Side-chain edits to a nanobody against a Microvirga DUF551 domain-containing protein

The site on this Microvirga DUF551 domain-containing protein mixes charged, aliphatic and aromatic side chains across strands and loops. A binder must cover the greasy surfaces without leaving nearby charges and backbone groups stripped of water and unpaired. All structures and outcomes here are computed, not measured in an assay.

Target sequence: MVAIHEDTQDQANGRWRPMETAPKDGTEILCFTKYGDYEISHWRAVTQCWVSKRGFFVDATHWCPLPKPPVHI

Starting nanobody: QVQLQESGGGLVQAGGSLRLSCAASGRTFSIFIMGWFRQAPGKEREFVAAILVGNGQTKYVDSVKGRFTISRDNSKNTVYLEMNSLKPEDTAVYYCGADLRSDGGSPIVKENWYWGQGTQVTVSS

Modelled complex:
């Protein structure tokens, strides 16, 4: 009787996902760090770590995909 | 192109210490991460320690935390691995690795690793 709010949990989480579900294939993602800020980051498989686009190790709790670039002509 | 040369390996008794060095040389390059890796016979190469060149942040595998220290000479492309309280399980060929950035400003999303030839560390019980 414990799984009746699965849809509600997805809505309550919005765009943020637990870090353990983040892609480890080099895809850039938006990270929410344990310090409460935001970093665009990617996985580095050789050292098994997250690295921000700004060039430092990231300790993140949640992530979401980056939006596609705007399409304006 | 970068070339990496490890040194400082050898035979040591359990509880002993060793200091490994890795010098990066070659024509103009920008190093993002340098690190130490090891491979015991019949096992895959495993991550040991890494240092970010830009800010000096470090990462370690749990089995070496508190015993190993990675450091870097900021004026040269040289890293060190200070290994203390060595155990027989630390016996391996130790490889230096470097991940290069090509643009000078932003980290390369795609990894670009270069490897040394390795130095043997043997810890006798």
């Amino acid at each position: 009787m414990v799984a009746i709010h699965e849809d509600t949990q997805d809505q309550a989480n919005g765009r943020w996902r637990p870090m353990e579900t983040a892609p480890k294939d080099g895809t850039e993602i938006l990270c929410f760090t344990k310090y409460g800020d935001y970093e665009i980051s990617h996985w580095r498989a050789v050292t098994q770590c997250w690295v921000s686009k700004r060039g430092f190790f990231v300790d993140a709790t949640h992530w979401c995909p980056l939006p596609k670039p705007p399409v304006h002509i | 192109q970068v070339q990496l040369q490890e040194s400082g390996g050898g035979l040591v008794q359990a509880g002993g210490s060793l200091r490994l060095s890795c010098a990066a040389s070659g024509r103009t390059f920008s190093i993002f991460i340098m690190g130490w890796f090891r491979q015991a016979p019949g096992k895959e190469r495993e991550f040991v320690a890494a240092i970010l060149v830009g800010n000096g942040q470090t990462k370690y595998v749990d089995s070496v935390k508190g015993r190993f220290t990675i450091s870097r000479d900021n004026s040269k492309n040289t890293v060190y691995l200070e290994m203390n309280s060595l155990k027989p399980e630390d016996t391996a060929v130790y490889y230096c690795g470097a991940d290069l950035r090509s643009d000078g400003g932003s980290p390369i999303v795609k990894e670009n690793w270069y490897w040394g030839q390795g130095t043997q560390v043997t810890v006798s019980s």

Numbering is sequential along each chain, not an antibody scheme. Edited residues always belong to the binder. Each candidate is made from and compared with the template, the best design so far.

The first candidate changes CDR1 isoleucine 33 to tyrosine. Ile33 grazes target Arg44, Thr47 and Phe57. Under this edit, the interface is predicted to become far weaker. No reliable binding geometry emerges, perhaps because the phenol ring needs more room than is available.

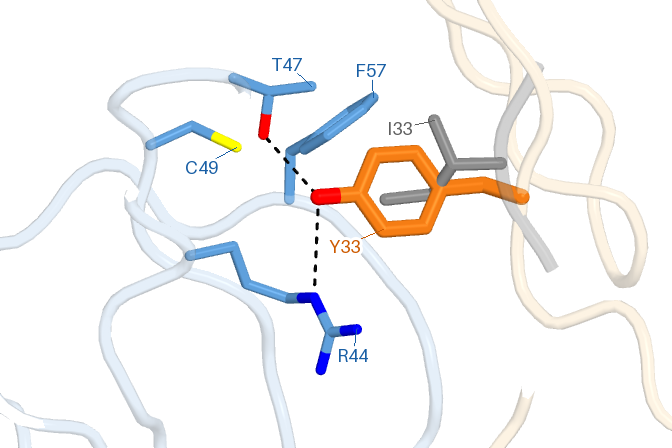
Isoleucine 33 to tyrosine, with the old side chain gray, the new one orange, and target Arg44, Thr47, Cys49 and Phe57 blue. In every panel, a dashed line is a polar contact in that particular model; the text counts only contacts that most of the models share.

Valine 109 to alanine shortens a CDR3 side chain resting on target Glu28 and His42. Predicted affinity is essentially unaltered, and the template stays. Alanine only brushes target Gly26, suggesting that valine's packing contributes little.

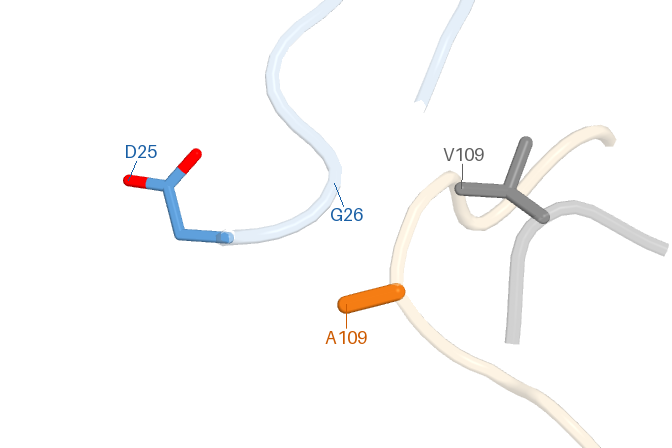
Valine 109 to alanine near target Asp25 and Gly26, with the old binder superposed on the new pose.

Isoleucine 108 to leucine alters a CDR3 residue whose backbone hydrogen-bonds to target Arg44. The variant is predicted to bind more strongly and becomes the template. Leu108 makes no persistent contact, but binder Lys59 gains a salt bridge to target Asp59, so the benefit may be indirect.

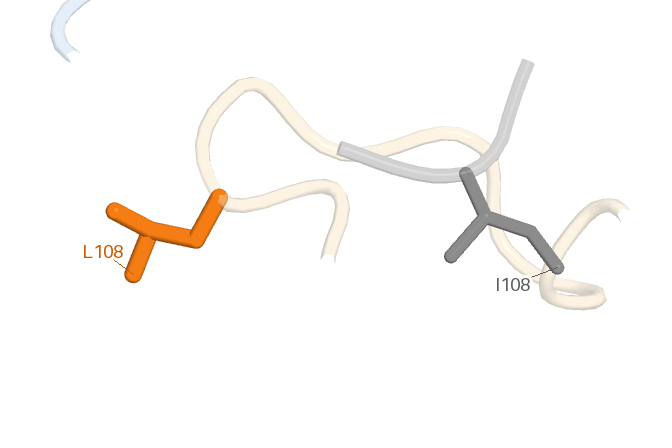
Isoleucine 108 to leucine, with the old binder superposed on the new pose and no target residue near enough to draw.

The next candidate combines threonine 58 to isoleucine, lysine 59 to arginine, aspartate 99 to asparagine and arginine 101 to histidine. In CDR2, Thr58 grazes target Phe57, while Lys59 lies against it and pairs with target Asp59. In CDR3, Asp99 forms a salt bridge with target Arg44, and Arg101 has no lasting partner. The computed outcome is a loss. The edited positions keep their partners and binder Ile33 gains packing on target Phe57, but Asn99 offers Arg44 only a neutral hydrogen bond. The missing charge is a plausible, unisolated cause.

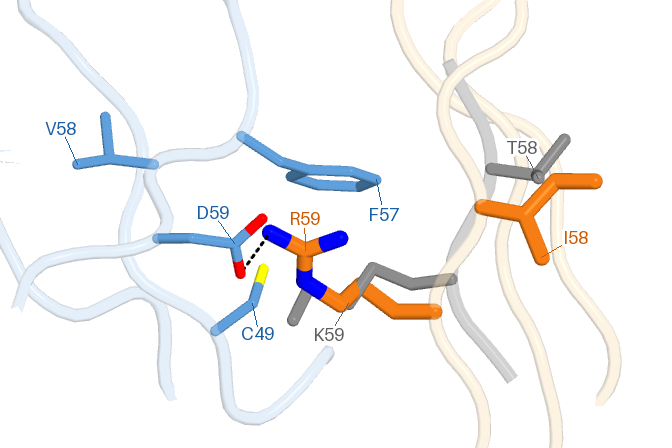
Lysine 59 to arginine and threonine 58 to isoleucine, with target Cys49, Phe57, Val58 and Asp59.

Proline 107 to serine replaces a CDR3 residue that skims target Lys53. The expected effect is weaker binding. Ser107 forms a backbone-to-backbone hydrogen bond with target Glu28, while binder Lys59 loses its salt bridge. A changed loop shape may cost more than the new bond returns.

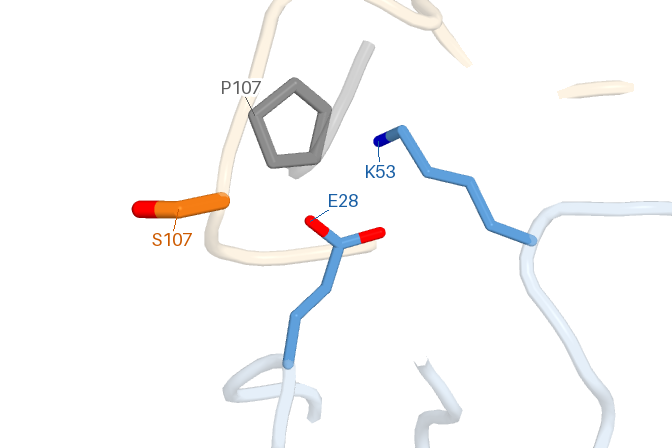
Proline 107 to serine, with target Glu28 and Lys53.

Proline 107 to histidine puts a larger polar group at the same light contact with target Lys53. This variant performs worse than the template in the prediction. His107 hydrogen-bonds to target Glu28, including backbone to backbone, and binder Leu108 and Val109 engage target Gly26, yet the Lys59 bridge again disappears. Polar side chains may suit this position poorly, despite the added bonds.

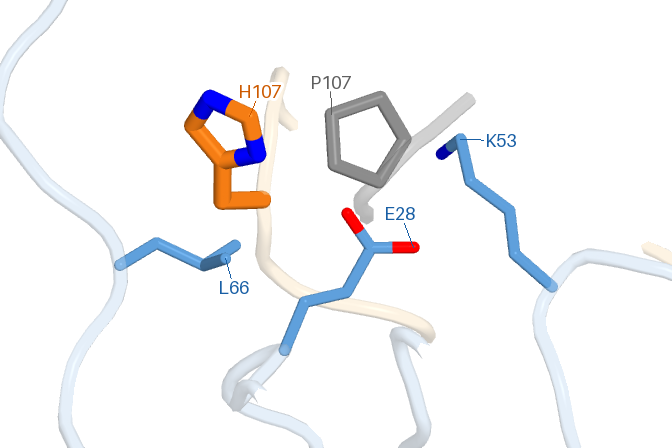
Proline 107 to histidine, with target Glu28, Lys53 and Leu66.

Leucine 52 to methionine comes with glutamate 111 to tryptophan. Leu52, in CDR2, sits against target Phe56 and Phe57. Glu111, in CDR3, lies along target Arg44 and Val46 and hydrogen-bonds to the backbone of Ala45 and Val46. Under these edits, the modelled interface becomes far weaker. The complex has no dependable pose. Tryptophan cannot accept glutamate's hydrogen bonds, a possible cause, though methionine may contribute.

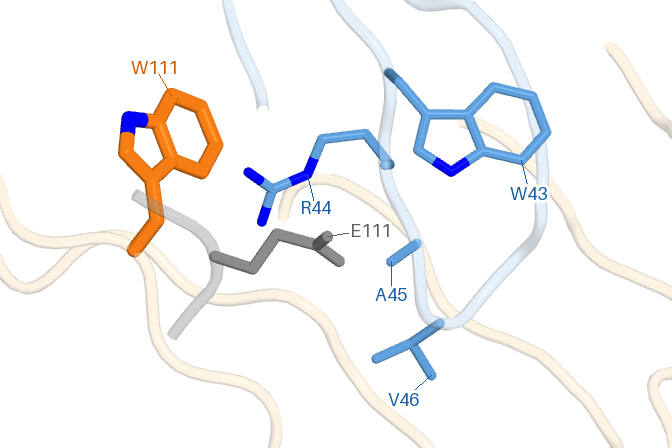
Glutamate 111 to tryptophan, with target Trp43, Arg44, Ala45 and Val46.

Phenylalanine 32 to tyrosine is paired with asparagine 55 to glutamine. Phe32, in CDR1, covers target Arg44, Val51 and Gly55, and Asn55, in CDR2, grazes target Phe56. Predicted affinity is severely compromised. Gln55 settles against Phe56, but Tyr32 loses Arg44 and the binder's Lys59 bridge breaks. The added hydroxyl may displace the ring, although the two effects cannot be separated.

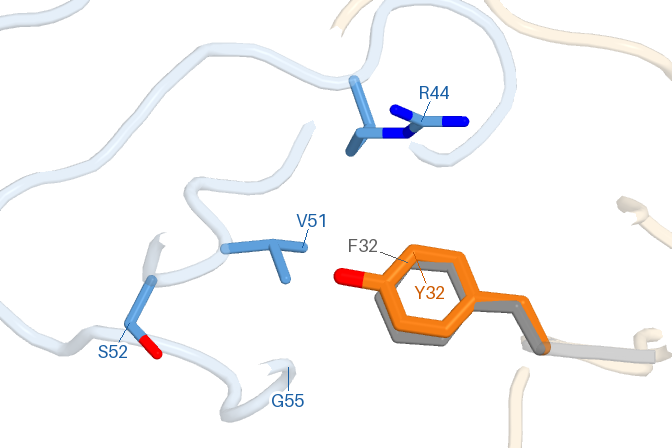
Phenylalanine 32 to tyrosine, with target Arg44, Val51, Ser52 and Gly55.

Glutamate 111 to leucine, made alone, replaces the carboxylate that bonds to the backbone of target Ala45 and Val46. The variant is predicted to bind far less strongly. Leu111 holds no stable contact and the pose shifts, bringing binder Phe37 onto target Thr47. Glutamate probably anchors this target loop through bonds that a hydrocarbon cannot supply.

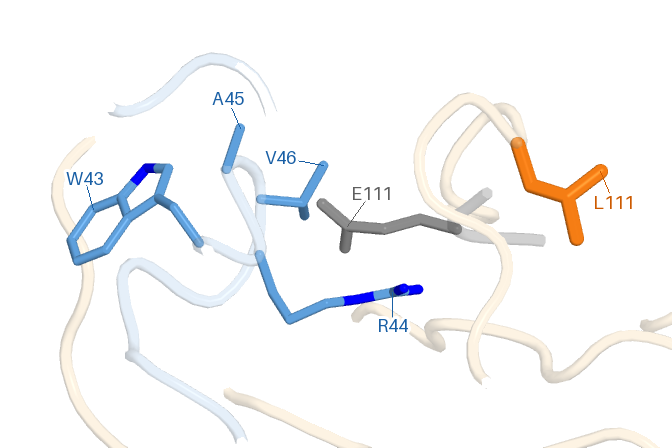
Glutamate 111 to leucine, with target Trp43, Arg44, Ala45 and Val46.

Phenylalanine 32 to leucine removes the ring spanning target Arg44, Val51 and Gly55. The computed outcome is a large loss. Leu32 keeps Arg44 and Gly55 but misses Val51. The binder's Lys59 bridge goes, while CDR3 adds contacts with target Asp25, Glu28 and Arg44. The patch seems to need phenylalanine's broad, flat face.

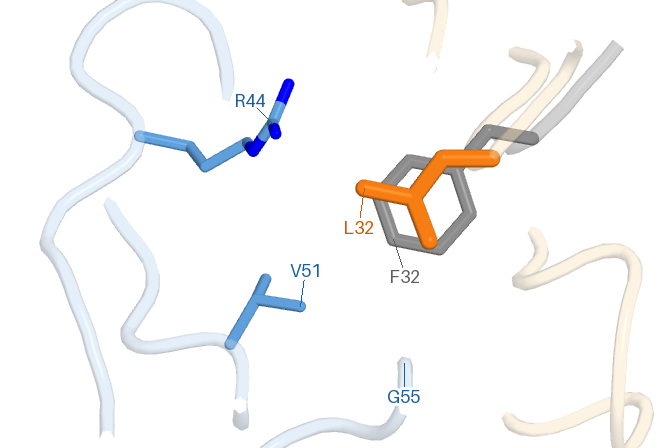
Phenylalanine 32 to leucine, with target Arg44, Val51 and Gly55.

Leucine 52 to proline alters the residue nestled against target Phe56 and Phe57. Binding is expected to weaken. Proline still meets both rings, but binder Gln57 loses its hydrogen bond to the target Phe57 backbone, and Lys59 its salt bridge. Proline's constrained backbone probably distorts CDR2.

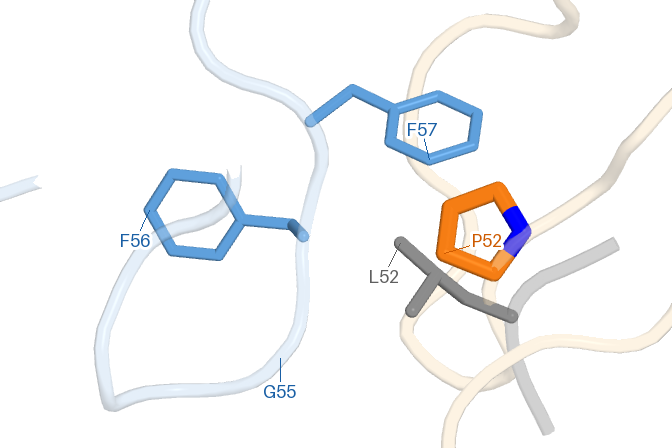
Leucine 52 to proline, with target Gly55, Phe56 and Phe57.

Another candidate joins phenylalanine 32 to tyrosine, lysine 59 to arginine, arginine 101 to glycine and serine 106 to tryptophan. Phe32 covers target Arg44, Val51 and Gly55, Lys59 meets target Phe57 and Asp59, and the two CDR3 residues lack regular partners. In the prediction, this variant performs worse than the template. Arg59 keeps lysine's contacts, Gly101 skims target Arg44 and Trp106 reaches target Pro69, but Tyr32 loses Gly55. Incomplete coverage by the ring may again matter, though no edit is isolated.

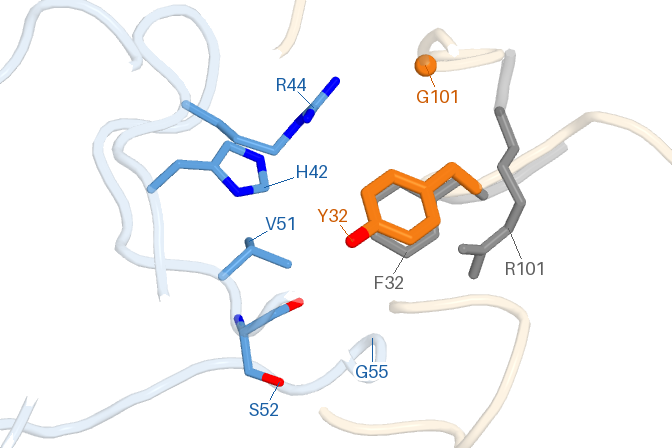
Phenylalanine 32 to tyrosine and arginine 101 to glycine, with target His42, Arg44, Val51, Ser52 and Gly55.

Aspartate 99 to leucine accompanies proline 107 to alanine. Asp99 pairs with target Arg44, and Pro107 brushes target Lys53. Under these edits, the predicted interface becomes far weaker. No convincing pose is found. Leucine would deprive Arg44 of a countercharge, a reasonable explanation, though alanine's share is unknown.

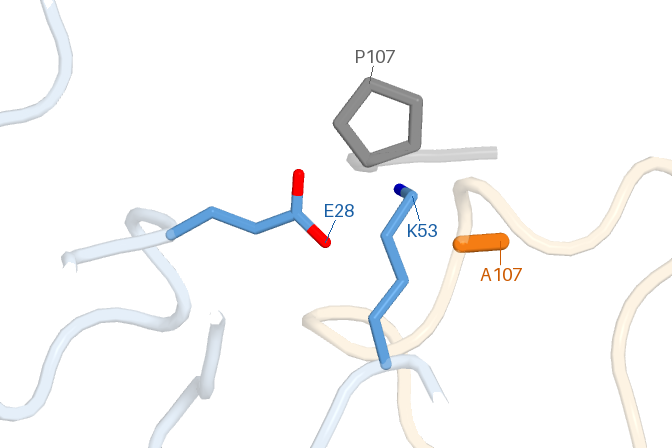
Proline 107 to alanine near target Glu28 and Lys53, with the variant superposed on the earlier design's pose.

Leucine 52 to isoleucine is combined with proline 107 to isoleucine. Leu52 rests on target Phe56 and Phe57, and Pro107 lightly meets target Lys53. Predicted affinity is improved, and both edits enter the template. Ile52 retains both rings, Ile107 skims target Arg44 and the stretch from Ser52 to Gly55, and binder Val109 gains target Gly26. Branched nonpolar side chains may fit these surfaces more closely, but the credit belongs to the pair.

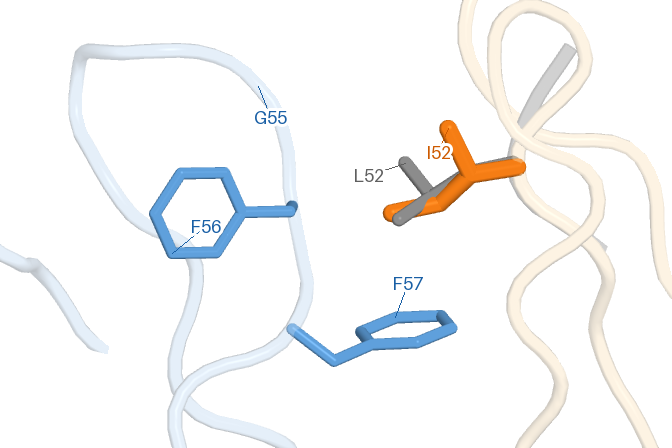
Leucine 52 to isoleucine, with target Gly55, Phe56 and Phe57.

The next edits are isoleucine 33 to leucine, alanine 50 to glycine, threonine 58 to serine and aspartate 99 to asparagine. The first three residues all graze target Phe57, with Ile33 also near target Arg44 and Ala50 near target Thr47. Asp99 pairs with Arg44. The variant is predicted to bind far less strongly. Leu33 presses on Phe57 but leaves Arg44, Gly50 leaves Thr47, and Asn99 reduces the salt bridge to a hydrogen bond. Charge loss is again suspect, though unproven.

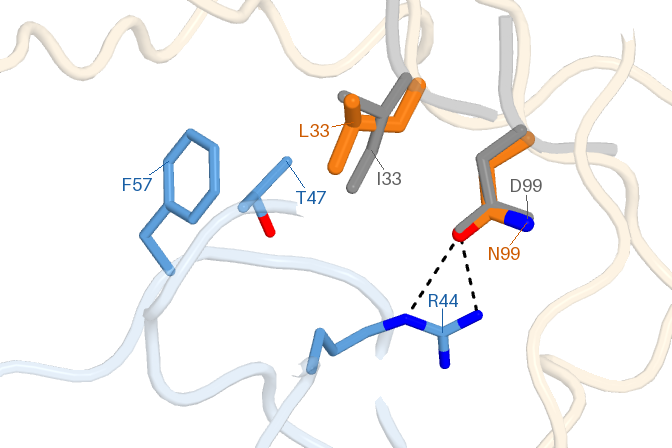
Isoleucine 33 to leucine and aspartate 99 to asparagine, with target Arg44, Thr47 and Phe57.

Within CDR3, a candidate changes arginine 101 to leucine, serine 102 to glycine, leucine 108 to threonine and valine 109 to proline. Arg101 and Ser102 make no lasting contact. In this template the Leu108 backbone bonds to target Arg44, and Val109 lies on target Gly26, Glu28 and His42. The computed outcome is a gain, and all four edits are kept. Positions 101 and 102 remain unengaged, Pro109 preserves valine's contacts, and the Thr108 backbone bonds to both His42 and Arg44, although binder Glu111 loses its bond to target Val46. Proline may stiffen the loop in a favorable shape, but the contributions are unresolved.

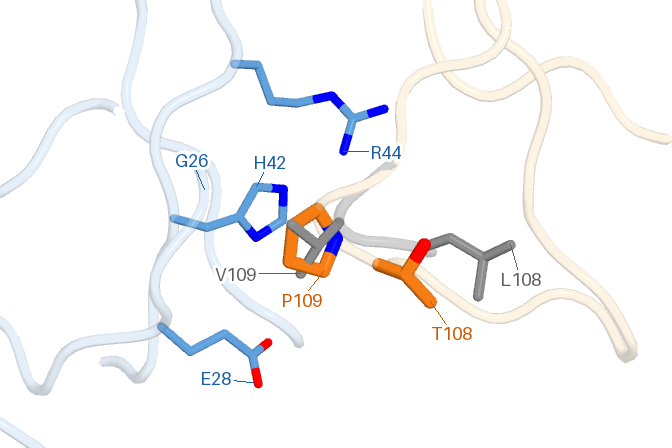
Valine 109 to proline and leucine 108 to threonine, with target Gly26, Glu28, His42 and Arg44.

This last candidate is the best overall, with a confidently modelled interface and far better predicted binding than the start. Its changes are Ile52, Leu101, Gly102, Ile107, Thr108 and Pro109.

Final nanobody: QVQLQESGGGLVQAGGSLRLSCAASGRTFSIFIMGWFRQAPGKEREFVAAIIVGNGQTKYVDSVKGRFTISRDNSKNTVYLEMNSLKPEDTAVYYCGADLLGDGGSITPKENWYWGQGTQVTVSS

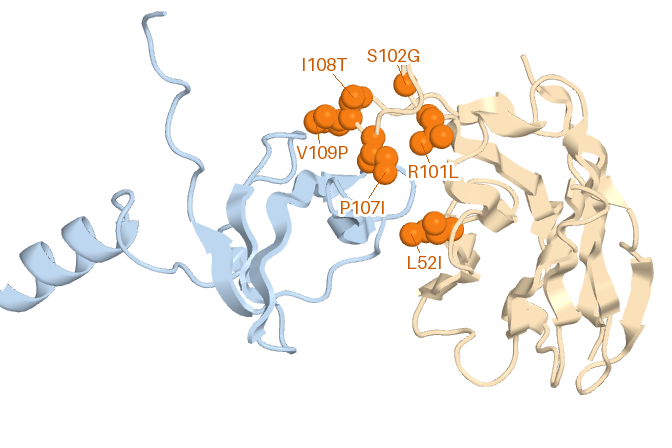
The final complex, with the target pale blue, the binder pale orange and side chains that differ from the start as orange spheres.

The predictions favor a binder that surrounds target Arg44 with phenylalanine at 32, glutamate at 111, backbone hydrogen bonding from 108 and, on evidence from combined edits, aspartate at 99. Glu111 also grips the backbone of target Ala45. The target's Phe56 and Phe57 suit a branched aliphatic residue at 52, with binder Gln57 and Lys59 also covering Phe57. Binder Phe37, Phe47, Trp113 and Trp115, never varied, shelter target Val46 and Thr47. Positions 107 to 109 allow more change, with isoleucine, threonine and proline the favored combination. The predictions disfavor tyrosine at 33, a smaller side chain at 32, proline at 52, serine or histidine at 107, and loss of either anchoring carboxylate. Extra contacts alone are an unreliable guide, and even the salt bridge from binder Lys59 to target Asp59 is absent from the final model.